Mutating a nanobody against a DUF306 protein

The target is a DUF306 domain-containing protein from Neoroseomonas.

Target sequence: MPLSRRSAMLACLALTAAPAAFAQAPSNLSGHWRTDAIGAARLPATPHPDITFGAEGRAYGSSGCSRFMGGFTLDGAALRFDPIAGTRMACEPPAMEVEQRFLDALAAVRGWRLEGPALLLTDGTGATVLRLLRAEAG

Starting nanobody, numbered sequentially along the chain: QVKLEESGGGLVQAGGSLRLSCAASGRTFSIEIMGWFRQTPGKERELVAAIYWGNGGTHYADSVKGRFTISRDNAKSTVYLQMNSLKPEDTAVYYCAALLEDDPYMYWGPGTQVTVSS

A model of the two together, with the target as the first chain:
């Protein structure tokens, strides 16, 4: 009994090109977050950097001075950002200082956890380098 | 919304050059940053280069600094990636990406294959 006809029809199923494997942020991490604090330092009233954990390991948002794009990798509670595109262009204080601190903090991130409504991004020692709150949808 | 279309990929010998282009259409007046990512099989996409639309500021991954140059033509809403001194390690699918002002979505092109033979 040749099943080869079904195998030949597999040409159509060869399109089982699964969506490219993508880094899957769990639902409690994915989405849009606004920065509340960088390290121990309070942010000025503005700017408030934000970050979106998007599909396929994509990270992007505003650093305060300009938008940024980059990637992340995730393994359980371990989180690392790939090199993030950041501006080297001057902009008005305090946005320039906030941007520098925010991007430096992102480069140091090695982990994440939730604490109530807050997302805490932590460095390799477990110290919090970013504290974020969910941004309003859309 | 924007639509991104890459071109310029192909096969090249090590040490050679390619120039990628990515043309944007749609709400192009809102473009804030454009860039290039690349992906090899079994790995996640990595940022290669980015350019800020307003002031022209650029960023490069360490692995491509000095060999790749990103540039833009604002009038054509197009970003370019000049890739010189190509190495087999540069073999990947290259994706154009864009962020627009006040739009939380990152836009992607379909990708173009770059293959560098030894």
């Amino acid at each position: 009994m040749p099943l080869s006809r079904r195998s030949a029809m597999l040409a159509c199923l060869a399109l089982t090109a699964a969506p490219a494997a993508f880094a899957q942020a769990p639902s409690n991490l994915s989405g849009h977050w606004r920065t509340d604090a960088i390290g121990a330092a309070r942010l000025p009233a503005t700017p408030h950097p934000d970050i979106t954990f998007g599909a396929e390991g994509r990270a992007y948002g505003s650093s305060g001075c300009s938008r940024f794009m980059g990637g992340f990798t995730l393994d359980g509670a371990a989180l690392r950002f790939d090199p993030i595109a950041g501006t080297r262009m001057a902009c008005e204080p305090p946005a320039m200082e906030v941007e520098q601190r925010f991007l430096d903090a992102l480069a140091a991130v090695r982990g994440w956890r939730l604490e109530g409504p807050a997302l805490l991004l932590t460095d390799g020692t477990g110290a919090t380098v970013l504290r974020l709150l969910r941004a309003e949808a859309g | 919304q924007v639509k991104l279309e890459e071109s310029g990929g192909g096969l090249v010998q090590a040490g050679g050059s390619l120039r990628l282009s990515c043309a944007a259409s749609g709400r192009t007046f809102s473009i804030e940053i454009m860039g290039w990512f690349r992906q090899t099989p079994g790995k996640e996409r990595e940022l290669v280069a980015a350019i800020y639309w307003g002031n022209g500021g650029t960023h490069y991954a360490d692995s491509v600094k000095g060999r790749f140059t990103i540039s833009r033509d604002n009038a054509k809403s197009t970003v370019y990636l000049q890739m010189n001194s190509l190495k087999p390690e540069d073999t990947a699918v290259y994706y154009c990406a864009a962020l627009l002002e006040d739009d939380p979505y990152m836009y992607w092109g379909p990708g173009t294959q770059v293959t560098v033979s030894s």

Nothing here is measured in the lab: every structure and every outcome is a computer prediction.

Trial 1 makes three mutations in the nanobody, I33->P, L99->R and D103->E. The bottom line is poorer predicted binding, so the starting sequence remains the working design. Originally, I33 in CDR1 rests on target M69, L99 in CDR3 lies against target Y60, R67 and M69, and the backbone of D103 hydrogen-bonds to target R67. The variant has no reliable pose. Arginine beside R67 may be repelled, and proline may distort CDR1, but the effects cannot be separated.

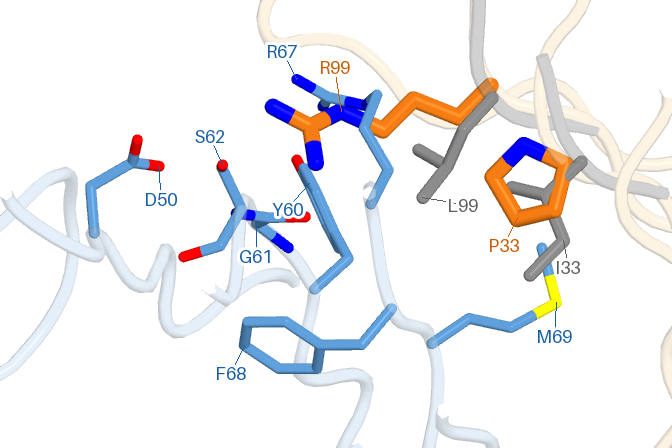
L99->R and I33->P laid onto the earlier pose near target Y60, R67 and M69, with old side chains gray, new ones orange and target residues blue. Dashes in these pictures mark polar contacts in a single prediction; only those that persist from model to model count as bonds in the text.

Trial 2 combines A50->I, Y52->S and D103->W. This variant behaves as a compromised binder in the prediction and is set aside. In CDR2, A50 only grazes target A85, while Y52 hydrogen-bonds to the target backbone at R67, A85 and T87 and leans on G86 and T87. Serine is much shorter, and the other two mutations add bulk, but without a trustworthy pose we cannot tell which change matters.

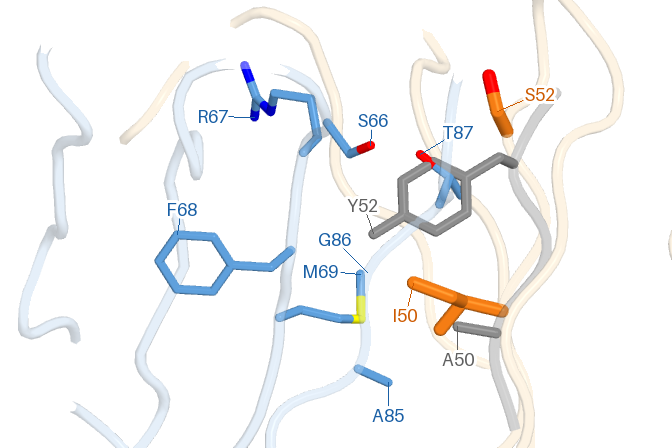
Y52->S and A50->I near target R67, A85, G86 and T87.

Trial 3 tests H59->F in CDR2. Against this target, it makes for a much better predicted binder and becomes the working design. Histidine contacts target I84 and A85; phenylalanine keeps both and reaches P83 as well. Elsewhere, the backbone of binder L100 gains a hydrogen bond to target R67. Proline, isoleucine and alanine make this target loop a nonpolar patch, which probably suits a hydrocarbon ring better than histidine, whose nitrogens need polar partners.

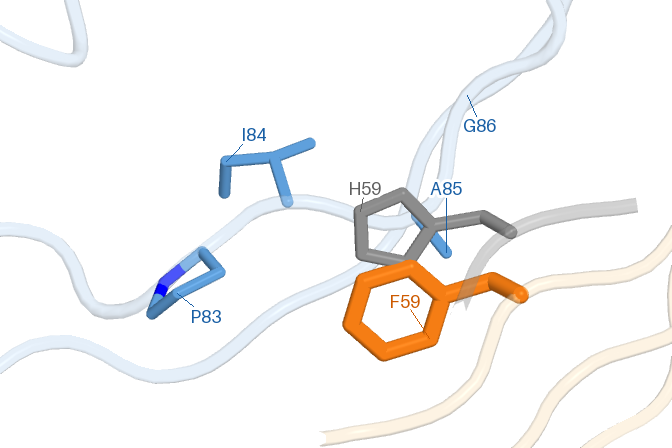
H59->F beside target P83, I84 and A85.

Trial 4 brings together I33->R, L99->F and D103->I. Relative to the working design, the variant is predicted to bind far worse, and it is dropped. Binder I33 and L99 both sit against target R67 and M69, while D103 now only brushes R67. No dependable pose emerges for the replacements. A positive charge near R67 or a rigid ring in place of leucine could each disturb this patch.

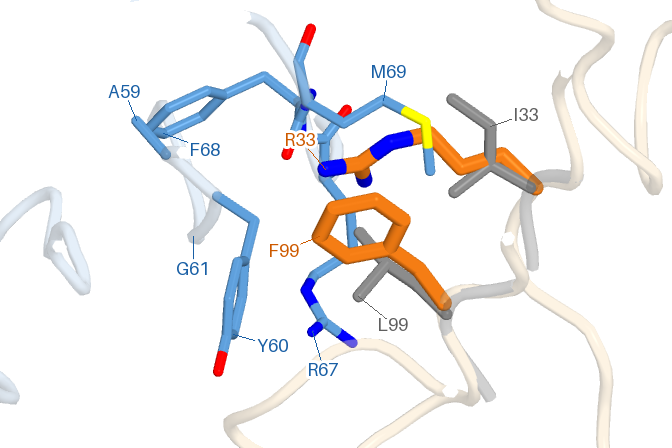
I33->R and L99->F laid onto the earlier pose near target Y60, R67 and M69.

Trial 5 turns to A97->D, at the base of CDR3. If we introduce it, we expect tighter binding, and it joins the working design. Alanine makes only glancing contact with target M69. Aspartate lies against R58, on a target strand, and forms a salt bridge with it. Burying a charge is usually costly, but an oppositely charged neighbor can repay that cost, which is the likely explanation here.

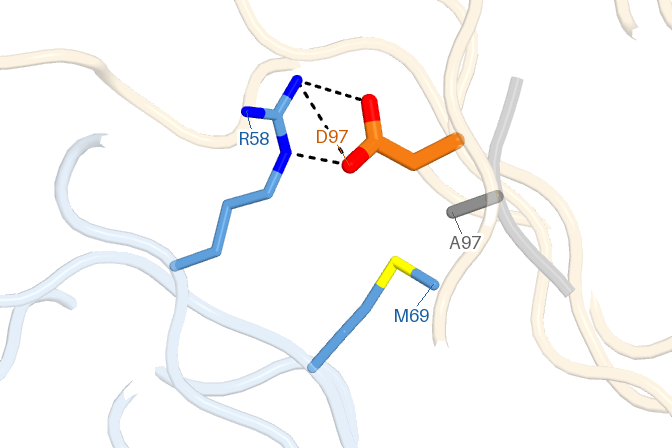
A97->D with target R58 and M69.

Trial 6 applies I33->L, G57->N and Y105->D. Once these are made, the binder is predicted to grip the target more tightly, and all three are carried forward. Leucine keeps isoleucine's contact with target M69 and adds F68, perhaps because it branches farther from the backbone. Binder position 57 still just skims target T87, and position 105 just skims Y60. Elsewhere, binder D97 settles against target M69, and the backbone of P104 hydrogen-bonds to R67. The gain belongs to the group.

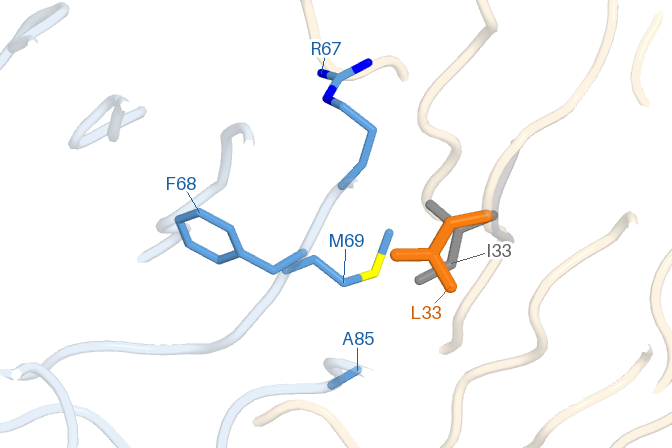
I33->L beside target R67, F68 and M69.

Trial 7 introduces L33->D, G35->P and Y52->R. The bottom line is much poorer predicted binding, and none is kept. Beforehand, L33 covers target F68 and M69, G35 lies at the edge of M69, and Y52 hydrogen-bonds to the R67 backbone while resting on G86 and T87. The variant cannot be placed with confidence. Plausible causes include a carboxylate on nonpolar surface, proline straining the binder's backbone, and arginine approaching target R67.

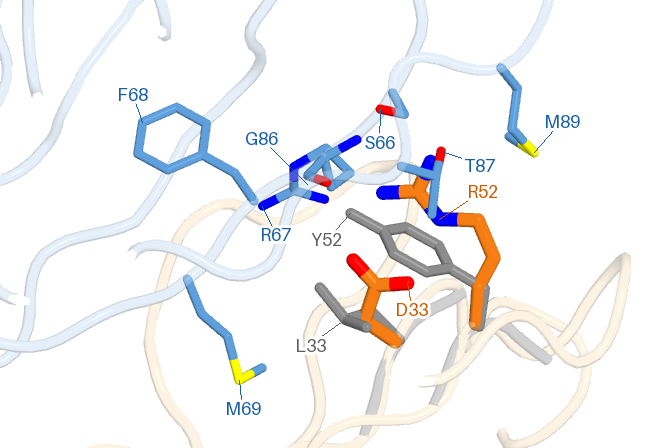
Y52->R and L33->D laid onto the earlier pose near target R67, F68, M69 and T87.

Trial 8 is the single mutation L99->I. The variant is modelled as about equivalent to the working design, which keeps leucine. Isoleucine holds on to target R67 and M69 but lets go of Y60. Meanwhile, binder N57 gains a hydrogen bond to target T87, and binder E32 loses a salt bridge with R67. These changes may offset one another, or the Y60 contact may simply contribute little.

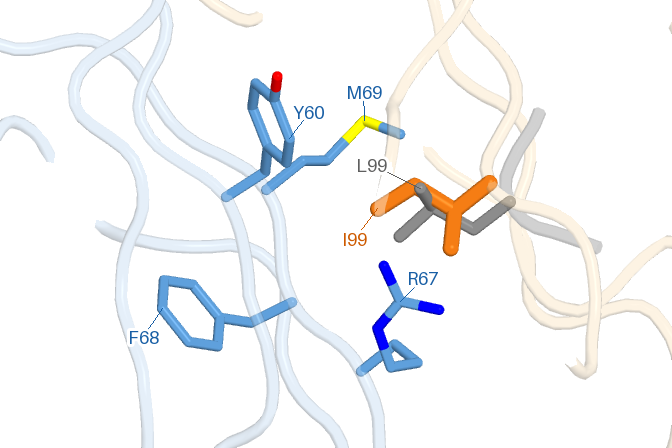
L99->I among target Y60, R67, F68 and M69.

Trial 9 combines Y52->P, G54->S and P104->E. Against the target, these make for a better predicted binder, and all enter the working design. Proline gives up tyrosine's hydrogen bond to the target R67 backbone and its contact with G86, retaining T87. Serine comes just within reach of target M89, where glycine had no consistent contact. E104 loses proline's backbone hydrogen bond to R67 and only brushes several target residues, including R34 and R67.

The new contacts mostly come from other binder residues: L33 meets target T87, N55 hydrogen-bonds to the T87 backbone, and N57 rests on R88. CDR2 may fit this target loop more closely, although no single mutation can take the credit. Notice that a well-connected tyrosine need not be indispensable.

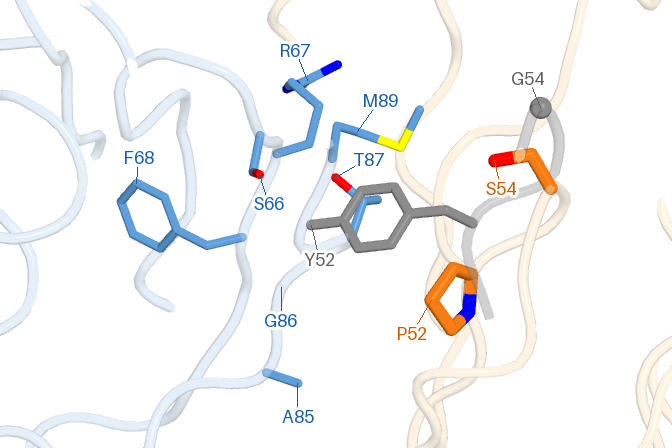
Y52->P and G54->S near target R67, G86, T87 and M89.

Trial 10 makes G35->S, N57->D and L99->F. Relative to the working design, predicted binding is far worse, and the variant is discarded. G35 had been close to target M69, N57 against R88, and L99 nestled among Y60, R67, F68 and M69. Aspartate near arginine sounds attractive, but there is no credible pose in which to check it. Both variants with F99 have fared badly, hinting at crowding, though each carries other mutations.

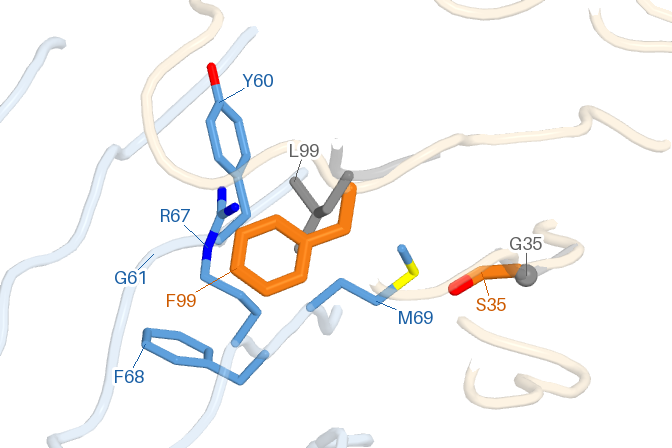
L99->F and G35->S laid onto the earlier pose near target Y60, R67, F68 and M69.

Trial 11 tests F59->Y, L99->S and L100->I. If we introduce them, we expect much looser binding, so the working design stands. Tyrosine keeps target P83 and A85 but loses I84. Serine trades leucine's broad packing for a hydrogen bond to target R67, and I100 loses the backbone hydrogen bond that L100 made to that arginine. Binder E104 gains contact with target H32. The new contacts apparently cannot make up for those lost.

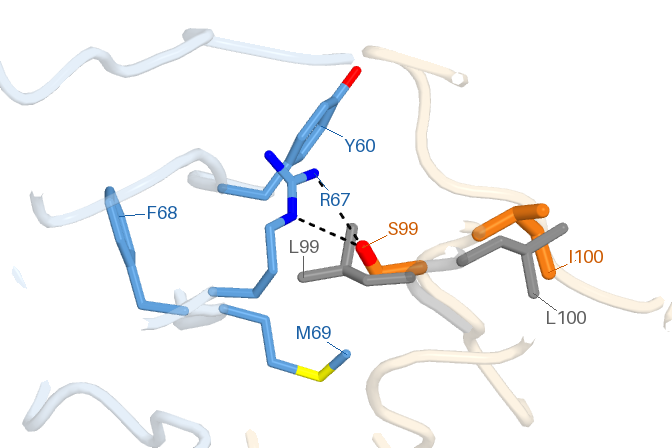
L99->S and L100->I near target Y60, R67, F68 and M69.

Trial 12 restores three starting residues with L33->I, F59->H and D97->A. Once this is done, the modelled grip is much looser, and the reversions are not adopted. Isoleucine loses target F68 while picking up A85 and G86, histidine loses I84, and alanine gives up the salt bridge with R58. Binder N57 also leaves target R88, although F37 gains M69 and the E104 backbone bonds to R67. The loss agrees with the earlier gains from F59 and D97 individually.

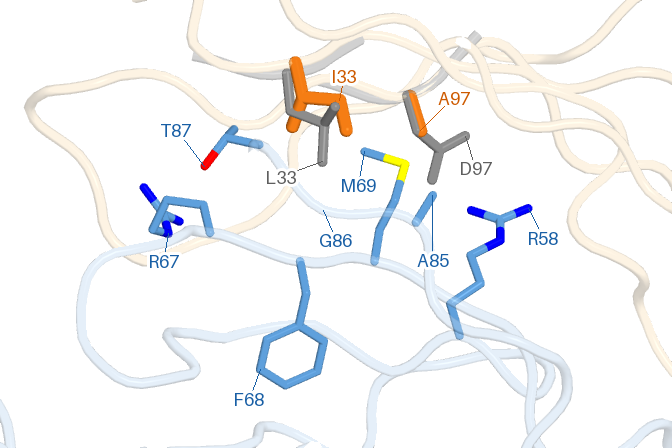
L33->I and D97->A with target R58, F68, M69, A85 and G86.

Trial 13 combines N57->G, F59->H and D97->A. The bottom line is poorer predicted binding, and the working design is unchanged. Glycine loses target R88, histidine retains only A85, and alanine contacts M69 without the R58 salt bridge. Binder N55 loses its hydrogen bond to target T87 and W108 leaves A55, while F37 gains M69. The drop is smaller than in trial 12, which shares two mutations, suggesting that L33 matters more than N57 in this background.

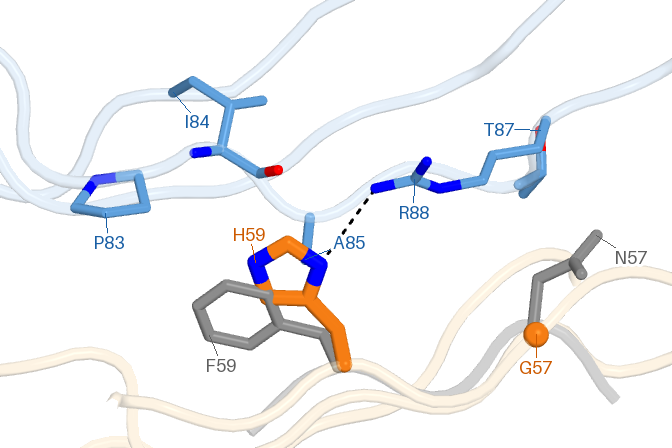
F59->H and N57->G along target P83, I84, A85, T87 and R88.

Trial 14 isolates L99->R. The variant behaves as a severely compromised binder in the prediction and is not kept. Leucine's packing on target Y60, R67, F68 and M69 gives way to contacts with Y60 and G61 and hydrogen bonds to the G61 and F68 backbone. The new positive charge sits close to target R67. Binder F59 also loses target I84, and D97 loses its packing on R58. Repulsion and lost nonpolar contact probably outweigh the added hydrogen bonds.

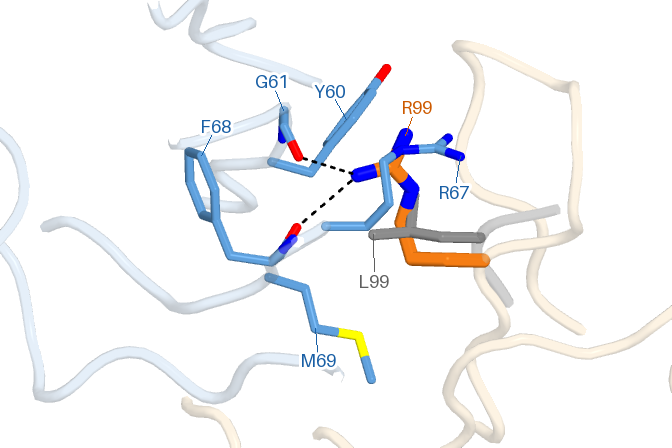
L99->R among target Y60, G61, R67, F68 and M69.

Trial 15 revisits L99->I in the current working design. Against the target, it makes for an essentially unchanged predicted binder, and leucine stays. Isoleucine keeps target R67 and M69 while losing Y60 and F68. As in trial 8, an aliphatic side chain covering those first two residues seems sufficient.

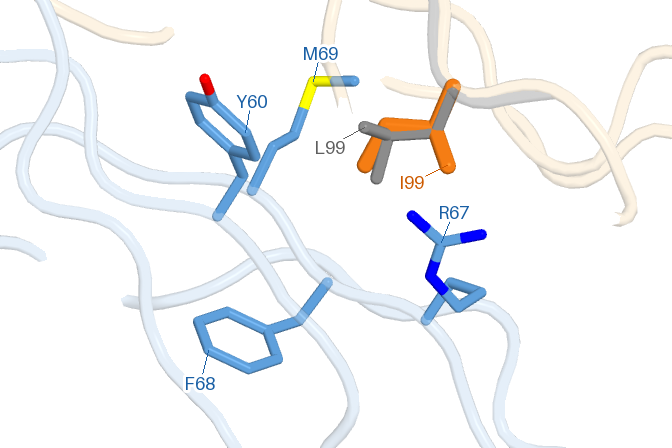
L99->I beside target Y60, R67, F68 and M69.

The best design overall comes from trial 9 and is predicted to bind far better than the start, with a confidently modelled interface. It carries I33->L, Y52->P, G54->S, G57->N, H59->F, A97->D, P104->E and Y105->D.

Final sequence: QVKLEESGGGLVQAGGSLRLSCAASGRTFSIELMGWFRQTPGKERELVAAIPWSNGNTFYADSVKGRFTISRDNAKSTVYLQMNSLKPEDTAVYYCDALLEDDEDMYWGPGTQVTVSS

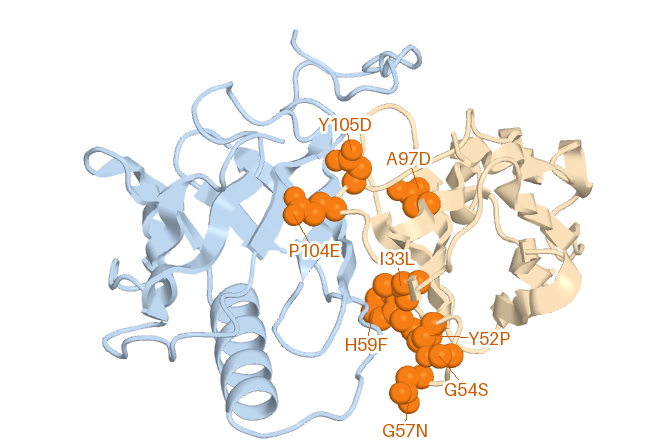
The whole final complex, with the target pale blue, the binder pale orange and side chains that differ from the start as orange spheres.

The predictions favor a binder that covers target M69 and its neighbors with aliphatic side chains: leucine at binder position 33, and leucine or isoleucine at 99. They favor phenylalanine at 59 for the nonpolar target loop from P83 to A85, and aspartate at 97 to pair with target R58. In the best model, target R67 is held by binder E32 and the backbones of L100 and D103, while P52, N55 and N57 line target T87 and R88, though these contributions are not individually tested.

The clearest thing to avoid is arginine at binder position 99, beside target R67. Histidine at 59 and alanine at 97 are also disfavored. Serine or phenylalanine at 99, charge or proline at 33, and replacements for G35 deserve caution, with the reservation that they appear only alongside other mutations.